Biochemist: The target is a YwqK family antitoxin from Fusobacterium.

Target sequence: MKKIVVFLSFLIFSWLGEASTGVEYTQLEEKDGTVYYRGEKYTGKVSRGKDRYYYENGKANGTWLWFYPNGNLKTIETWKEGKLQGKYILYLENGNPVMKTSYWKGKDMGEYLLYYPNGMLRVKGRYEYGKPIGVWEYYTETGKLKAKGKEVL

Starting minibinder, 92 residues: MRKILKEYKNVSLEEAKKISEETGKELAKKGFSERGIGIAMLEFFEFIPDDSDDELDNVDIMTNFVNKDTPEVVEILVKKNGDKYDVWVAKD

Predicted structure:
Amino acid sequence: MKKIVVFLSFLIFSWLGEASTGVEYTQLEEKDGTVYYRGEKYTGKVSRGKDRYYYENGKANGTWLWFYPNGNLKTIETWKEGKLQGKYILYLENGNPVMKTSYWKGKDMGEYLLYYPNGMLRVKGRYEYGKPIGVWEYYTETGKLKAKGKEVL
Amino acid sequence: MRKILKEYKNVSLEEAKKISEETGKELAKKGFSERGIGIAMLEFFEFIPDDSDDELDNVDIMTNFVNKDTPEVVEILVKKNGDKYDVWVAKD
Repeated sequence: MKKIVVFLSFLIFSWLGEASTGVEYTQLEEKDGTVYYRGEKYTGKVSRGKDRYYYENGKANGTWLWFYPNGNLKTIETWKEGKLQGKYILYLENGNPVMKTSYWKGKDMGEYLLYYPNGMLRVKGRYEYGKPIGVWEYYTETGKLKAKGKEVL
Repeated sequence: MRKILKEYKNVSLEEAKKISEETGKELAKKGFSERGIGIAMLEFFEFIPDDSDDELDNVDIMTNFVNKDTPEVVEILVKKNGDKYDVWVAKD
């Protein structure tokens, strides 16, 4: 009695799932810094090998994920309107962080963290629209504070 | 363990600054970007005494460079010894 309803629900769910996977990078055309799919500015997910991108109106947007050949996460980028905006995280192939920073409209903005290969904090500071501000702290590989500095203008 | 790429001993302040600038230019050609505080080294560091046996942990000034494509860190480290300077270029 309800076989048809179950079928339609299953088929609709499958189609929605497929529609959300996006396109392969090679299906896109770039023109003057804007990407197009079949002549239209593209909005949606993109894959290139293991890497995952997102566009809105043909401009980089949202979270971008980059991977090492072994499948481990390499880089997390955050984009808005074709510019870096939000968190930026870089990893070693072993998964330890290298750098955690953030951007506002393509410029360094906010907290900056650099790490040793052993995972210990190396440098801590802040940016304001591309410019280092405030106190910058430098650490040994064993976590001991070794130096402090600040920009003098 | 950091690997020393270059070492300069007992150089003048002007030589240390020149080494740092030239090294930065060469690193830029290899895709490195300078991170942190720039070259106004004399005005922005308070040295905190360090009892580490590691020579590279017992320096007065350091500048770091990050390559995002082949995630690597290179440092230029400078230590004052009297009126002379030691300079290291080291990578992870």

Where does the binder sit?

Structural biologist: On strands and loops mixing hydrophobic target residues, such as Leu114 and Tyr138, with positive ones, including Lys74, Arg122 and Lys146. Every structure and outcome here is computed, and none is measured experimentally.

Biochemist: Would you expect valine in place of the binder's Phe44, tyrosine in place of Leu56 and arginine in place of Asn64 to destabilise the complex?

Structural biologist: Yes, severe destabilisation is predicted. Asn64 originally hydrogen-bonds to target Tyr112 and rests against Leu114. The variant cannot be placed reliably, so its contacts offer no explanation. The start remains our baseline.

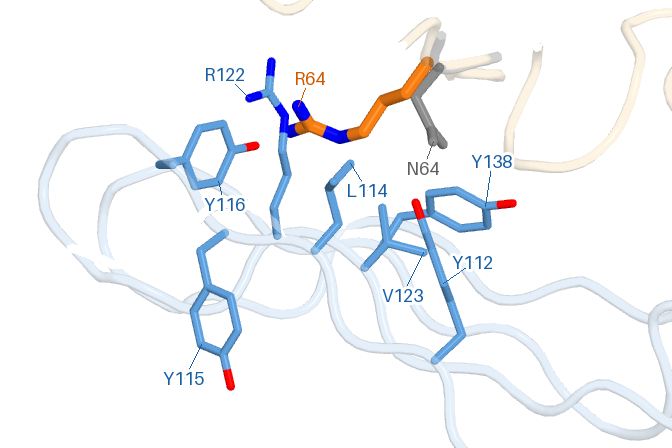
Arginine (orange) in place of Asn64 (gray), overlaid on the earlier pose near target Tyr112, Leu114 and Arg122 (blue). Throughout, dashed lines are the polar contacts of just the one model drawn; the text counts only contacts that most of the models share.

Biochemist: Does methionine in place of Asn67 disrupt association?

Structural biologist: No, predicted association is essentially unaffected. Either side chain at this strand position only grazes target Leu90.

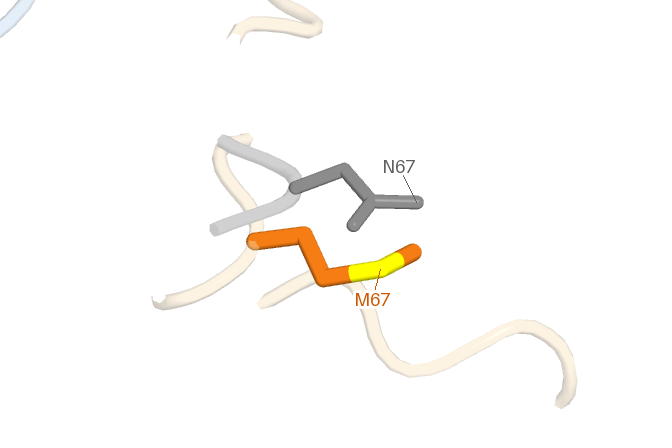
Methionine in place of binder Asn67.

Biochemist: How's binding affected by leucine in place of Asp50?

Structural biologist: Positively, in the prediction, making this the baseline. This loop position trades a salt bridge with target Lys144 for packing against Leu145 and Lys146, plus a backbone hydrogen bond to the latter.

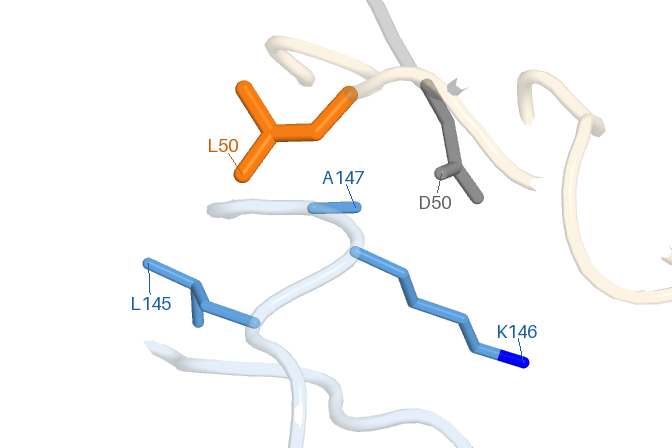
Leucine in place of Asp50, beside target Leu145 and Lys146.

Biochemist: Do aspartate in place of both Ile48 and Leu50, and isoleucine in place of Val73, weaken or strengthen the grip?

Structural biologist: They're predicted to weaken it. Position 48 loses its backbone bond to target Lys148, and 50 returns to target Lys144. Ile73 adds contact with target Val98, apparently too little to offset the lost pairing.

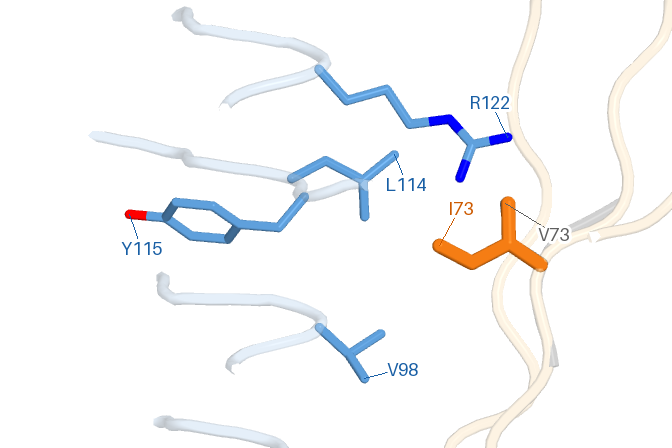
Isoleucine in place of Val73, near target Val98, Leu114 and Arg122.

Biochemist: How would binding shift with serine in place of Leu50?

Structural biologist: Little shift is expected, although serine makes no lasting target contact. Leucine stays, but its earlier advantage may owe more to removing aspartate than to packing.

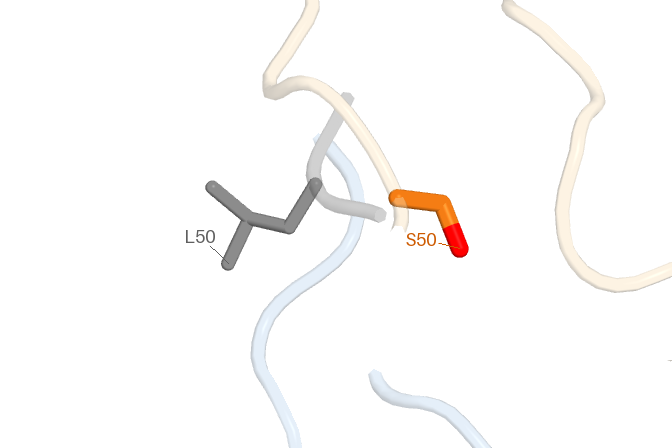
Serine in place of binder Leu50.

Biochemist: Would lysine in place of Phe44, glutamate in place of Pro49 and tryptophan in place of Met62 destabilise the complex?

Structural biologist: No, modelled stability stays about the same. Position 44 keeps its backbone bond to target Val152, 49 remains peripheral, and tryptophan covers target Tyr138 and Lys146 as methionine does, adding Ala147.

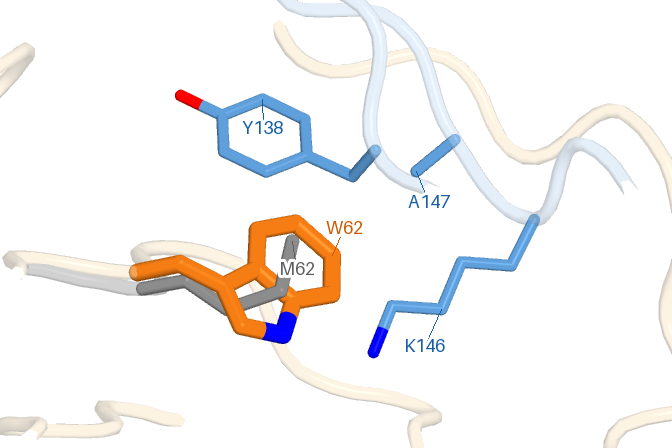
Tryptophan in place of Met62, against target Tyr138, Lys146 and Ala147.

Biochemist: Do lysine in place of Arg2, valine in place of Phe45 and tyrosine in place of Leu56 disrupt association?

Structural biologist: No, computed association hardly changes. Position 2 stays positive near target Lys146, which 56 still only brushes. Valine gives up phenylalanine's packing against target Pro132, Lys150 and Glu151, a tolerance the contacts don't explain.

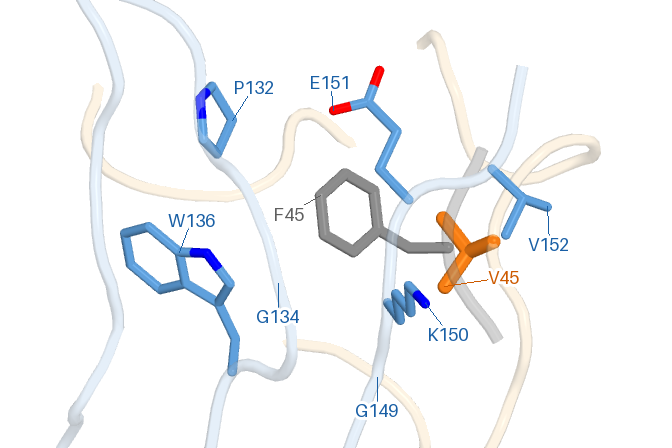
Valine in place of Phe45, near target Pro132, Gly149 and Lys150.

Biochemist: How's binding affected by glutamine in place of Phe45?

Structural biologist: It isn't, really, according to the prediction. The ring's packing disappears again, perhaps offset as binder Phe47 meets target Ala147 and binder Leu56 hydrogen-bonds to target Lys146.

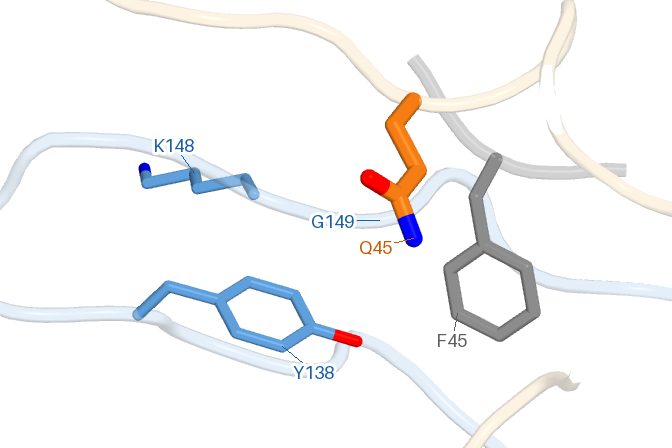
Glutamine in place of Phe45, near target Tyr138, Lys148 and Gly149.

Biochemist: Do tyrosine in place of Phe45, glutamate in place of Ile48 and valine in place of Asp92 loosen or tighten the grip?

Structural biologist: They loosen the predicted grip, even though Tyr45 hydrogen-bonds to the target's Pro132 loop and Glu48 pairs with target Lys150. Losses may outweigh this: position 92 gives up its salt bridge with target Arg122, and binder Lys68 leaves target Tyr88 and Tyr103.

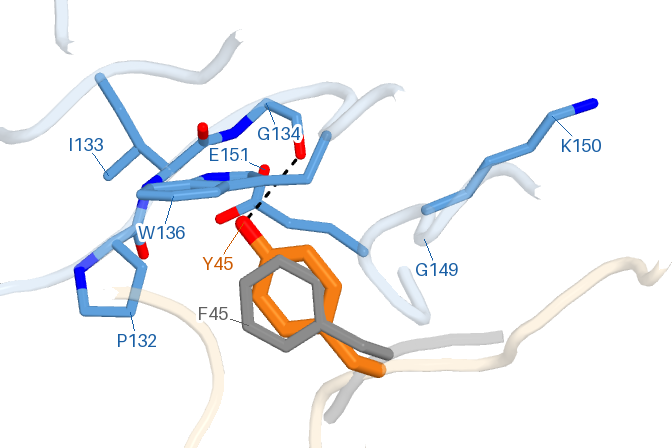
Tyrosine in place of Phe45, beside target Pro132, Ile133 and Gly134.

Biochemist: How would binding shift with alanine in place of Leu50, leucine in place of Val73 and proline in place of Asp92?

Structural biologist: It's expected to weaken greatly. Alanine keeps the backbone bond but loses target Leu145, Leu73 only skims target Leu114 and Arg122, and proline forfeits the salt bridge. Their individual costs can't be separated.

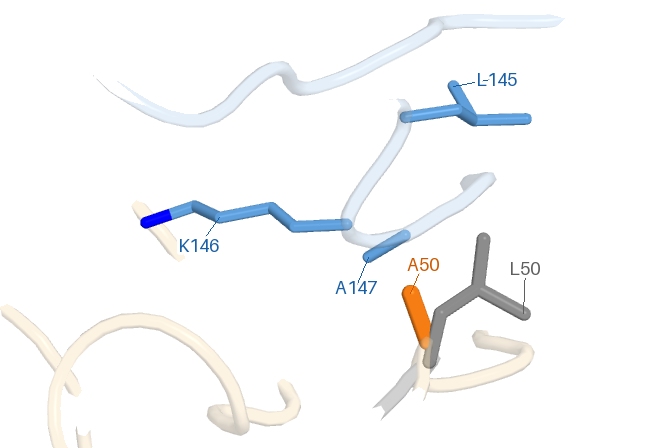
Alanine in place of Leu50, near target Leu145 and Lys146.

Biochemist: Would leucine in place of Phe44, glutamate in place of Met62 and valine in place of Asp92 destabilise the complex?

Structural biologist: No, stabilisation is predicted, and all three enter the baseline. Glu62, on a strand, still lies against target Tyr138 and forms salt bridges with Arg122 and Lys146, plausibly compensating for Asp92's lost charge. Val92 meets target Tyr116 and Glu141, while Leu44 retains the backbone bond.

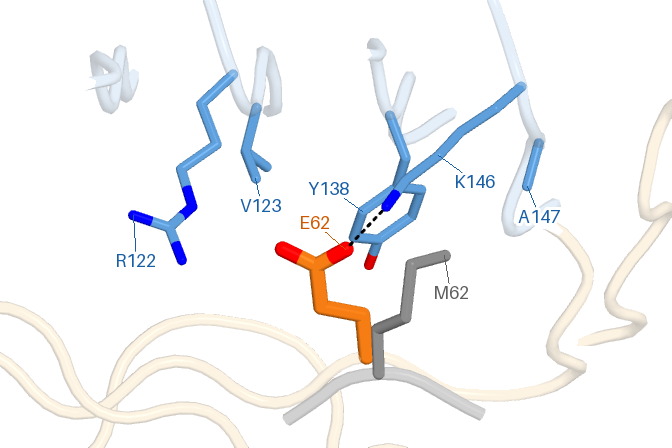
Glutamate in place of Met62, among target Arg122, Tyr138 and Lys146.

Biochemist: Do glutamate in place of both Leu44 and Asp69, and glycine in place of Pro71, disrupt association?

Structural biologist: No, modelled association is promoted, and this variant becomes the baseline. Loop residue 69 keeps its hydrogen bond to target Lys74 and adds a salt bridge, perhaps through glutamate's longer reach. Glycine sheds proline's packing against target Tyr68, Lys74 and Leu90, and position 44 bonds as before. No substitution earns sole credit.

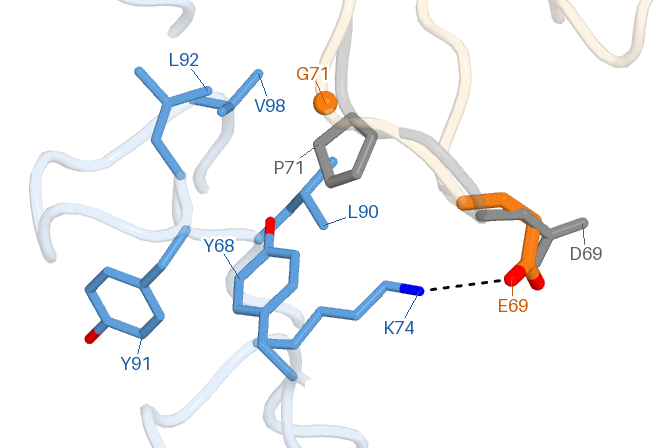
Glycine in place of Pro71 and glutamate in place of Asp69, near target Lys74 and Leu90.

Biochemist: How's binding affected by tryptophan in place of Glu44, alanine in place of Leu50 and methionine in place of Glu69?

Structural biologist: Negatively, by prediction. Uncharged methionine drops the salt bridge to target Lys74, and alanine loses target Leu145 and the backbone bond to Lys146. Tryptophan's packing against target Glu151 and Val152 apparently can't compensate.

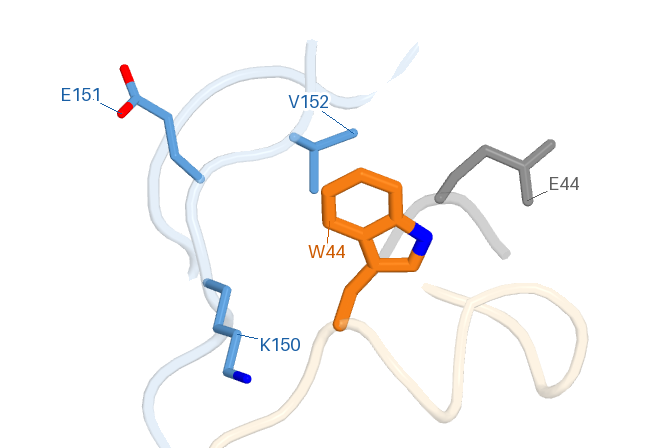
Tryptophan in place of Glu44, beside target Lys150, Glu151 and Val152.

Biochemist: Do phenylalanine in place of Ile37 and glutamine in place of both Ile48 and Glu69 weaken or strengthen the grip?

Structural biologist: They weaken the computed grip. Phe37 keeps isoleucine's partners, so the likelier causes are Gln48 losing contact with target Lys150 and Gln69 losing its bonds to target Lys74.

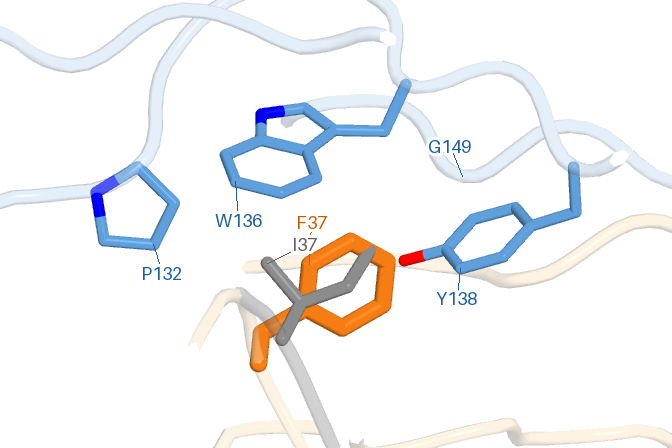
Phenylalanine in place of Ile37, against target Pro132, Trp136 and Gly149.

Biochemist: How would binding shift with alanine in place of Phe47, aspartate in place of Leu50 and phenylalanine in place of Asn64?

Structural biologist: Predicted binding falls sharply. Position 47 stays marginal, while Asp50 lets go of the target. Phe64 reaches beyond target Leu114 to Arg122, Val123 and Tyr138. Its bulk may displace the binder, whose Glu44 switches its backbone bond from target Val152 to Lys150.

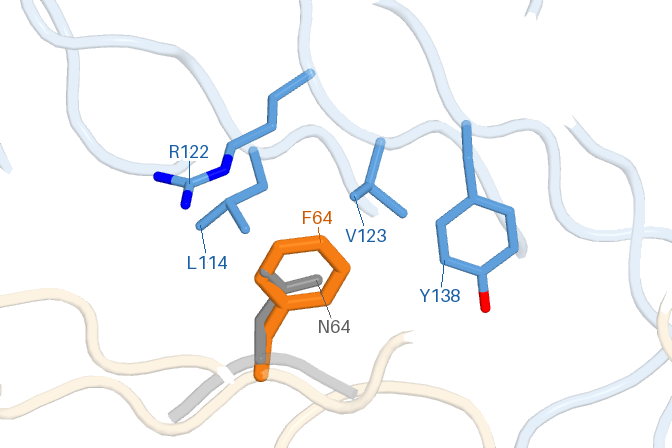
Phenylalanine in place of Asn64, among target Leu114, Arg122 and Tyr138.

Biochemist: Would you expect glutamine in place of Glu46 to destabilise the complex?

Structural biologist: No, predicted stability is about the same. This strand residue bonds to target Lys150 through its backbone, so its charge seems dispensable.

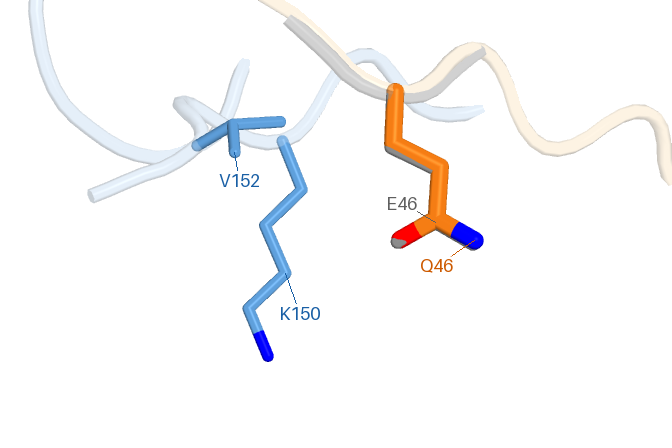
Glutamine in place of Glu46, near target Lys150 and Val152.

Biochemist: Do threonine in place of Glu46, glutamine in place of Phe47 and tyrosine in place of Val59 disrupt association?

Structural biologist: Yes, modelled association weakens. Thr46 keeps the backbone bond, Gln47 gains target Tyr138 and Ala147, and Tyr59 gains target Lys146. The cost may lie nearby, where binder Glu44 loses target Val152 and binder Phe45 loses target Pro132.

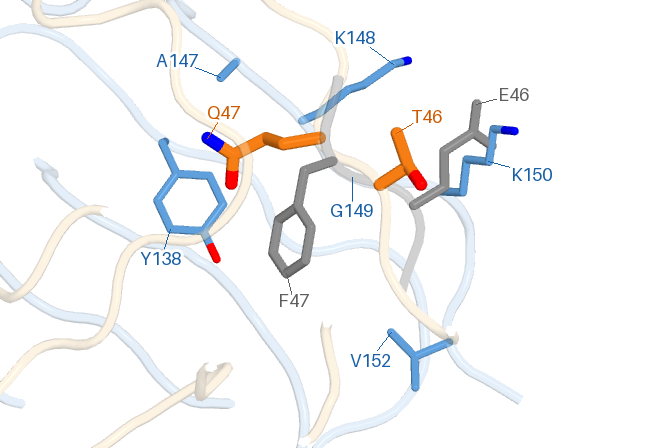
Threonine in place of Glu46 and glutamine in place of Phe47, near target Tyr138, Ala147 and Lys150.

Biochemist: Which variant is best overall?

Structural biologist: The one carrying Glu44, Leu50, Glu62, Glu69, Gly71 and Val92, predicted to bind far better than the start.

Its sequence: MRKILKEYKNVSLEEAKKISEETGKELAKKGFSERGIGIAMLEEFEFIPLDSDDELDNVDIETNFVNKETGEVVEILVKKNGDKYDVWVAKV

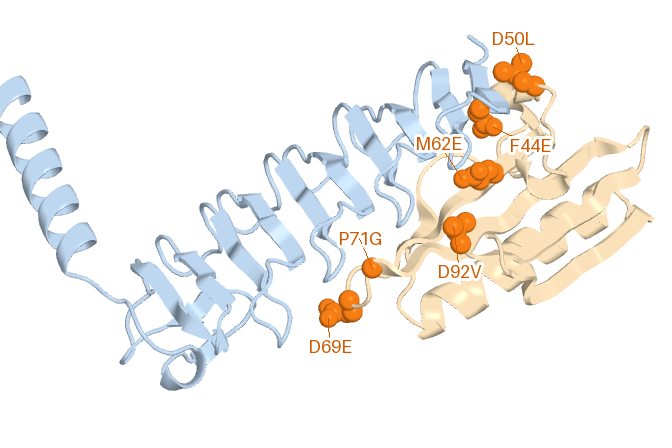
The final complex, with the target pale blue, the binder pale orange and side chains differing from the start as orange spheres.

Biochemist: What does this target want from a binder?

Structural biologist: The predictions favor backbone pairing from binder positions 44 to 50 along the target's Lys146 to Val152. Side chains at 44, 45 and 46 tolerate variety, isoleucine suits 48, and either leucine or serine serves at 50. They also favor glutamate at 62, facing target Arg122 and Lys146, and at 69, facing target Lys74, with compact Asn64 and Val73 against target Leu114.

Avoid aspartate at 50. More tentatively, since the evidence comes from combined substitutions, avoid polar residues at 48, larger ones at 64 or 73, and uncharged ones at 69.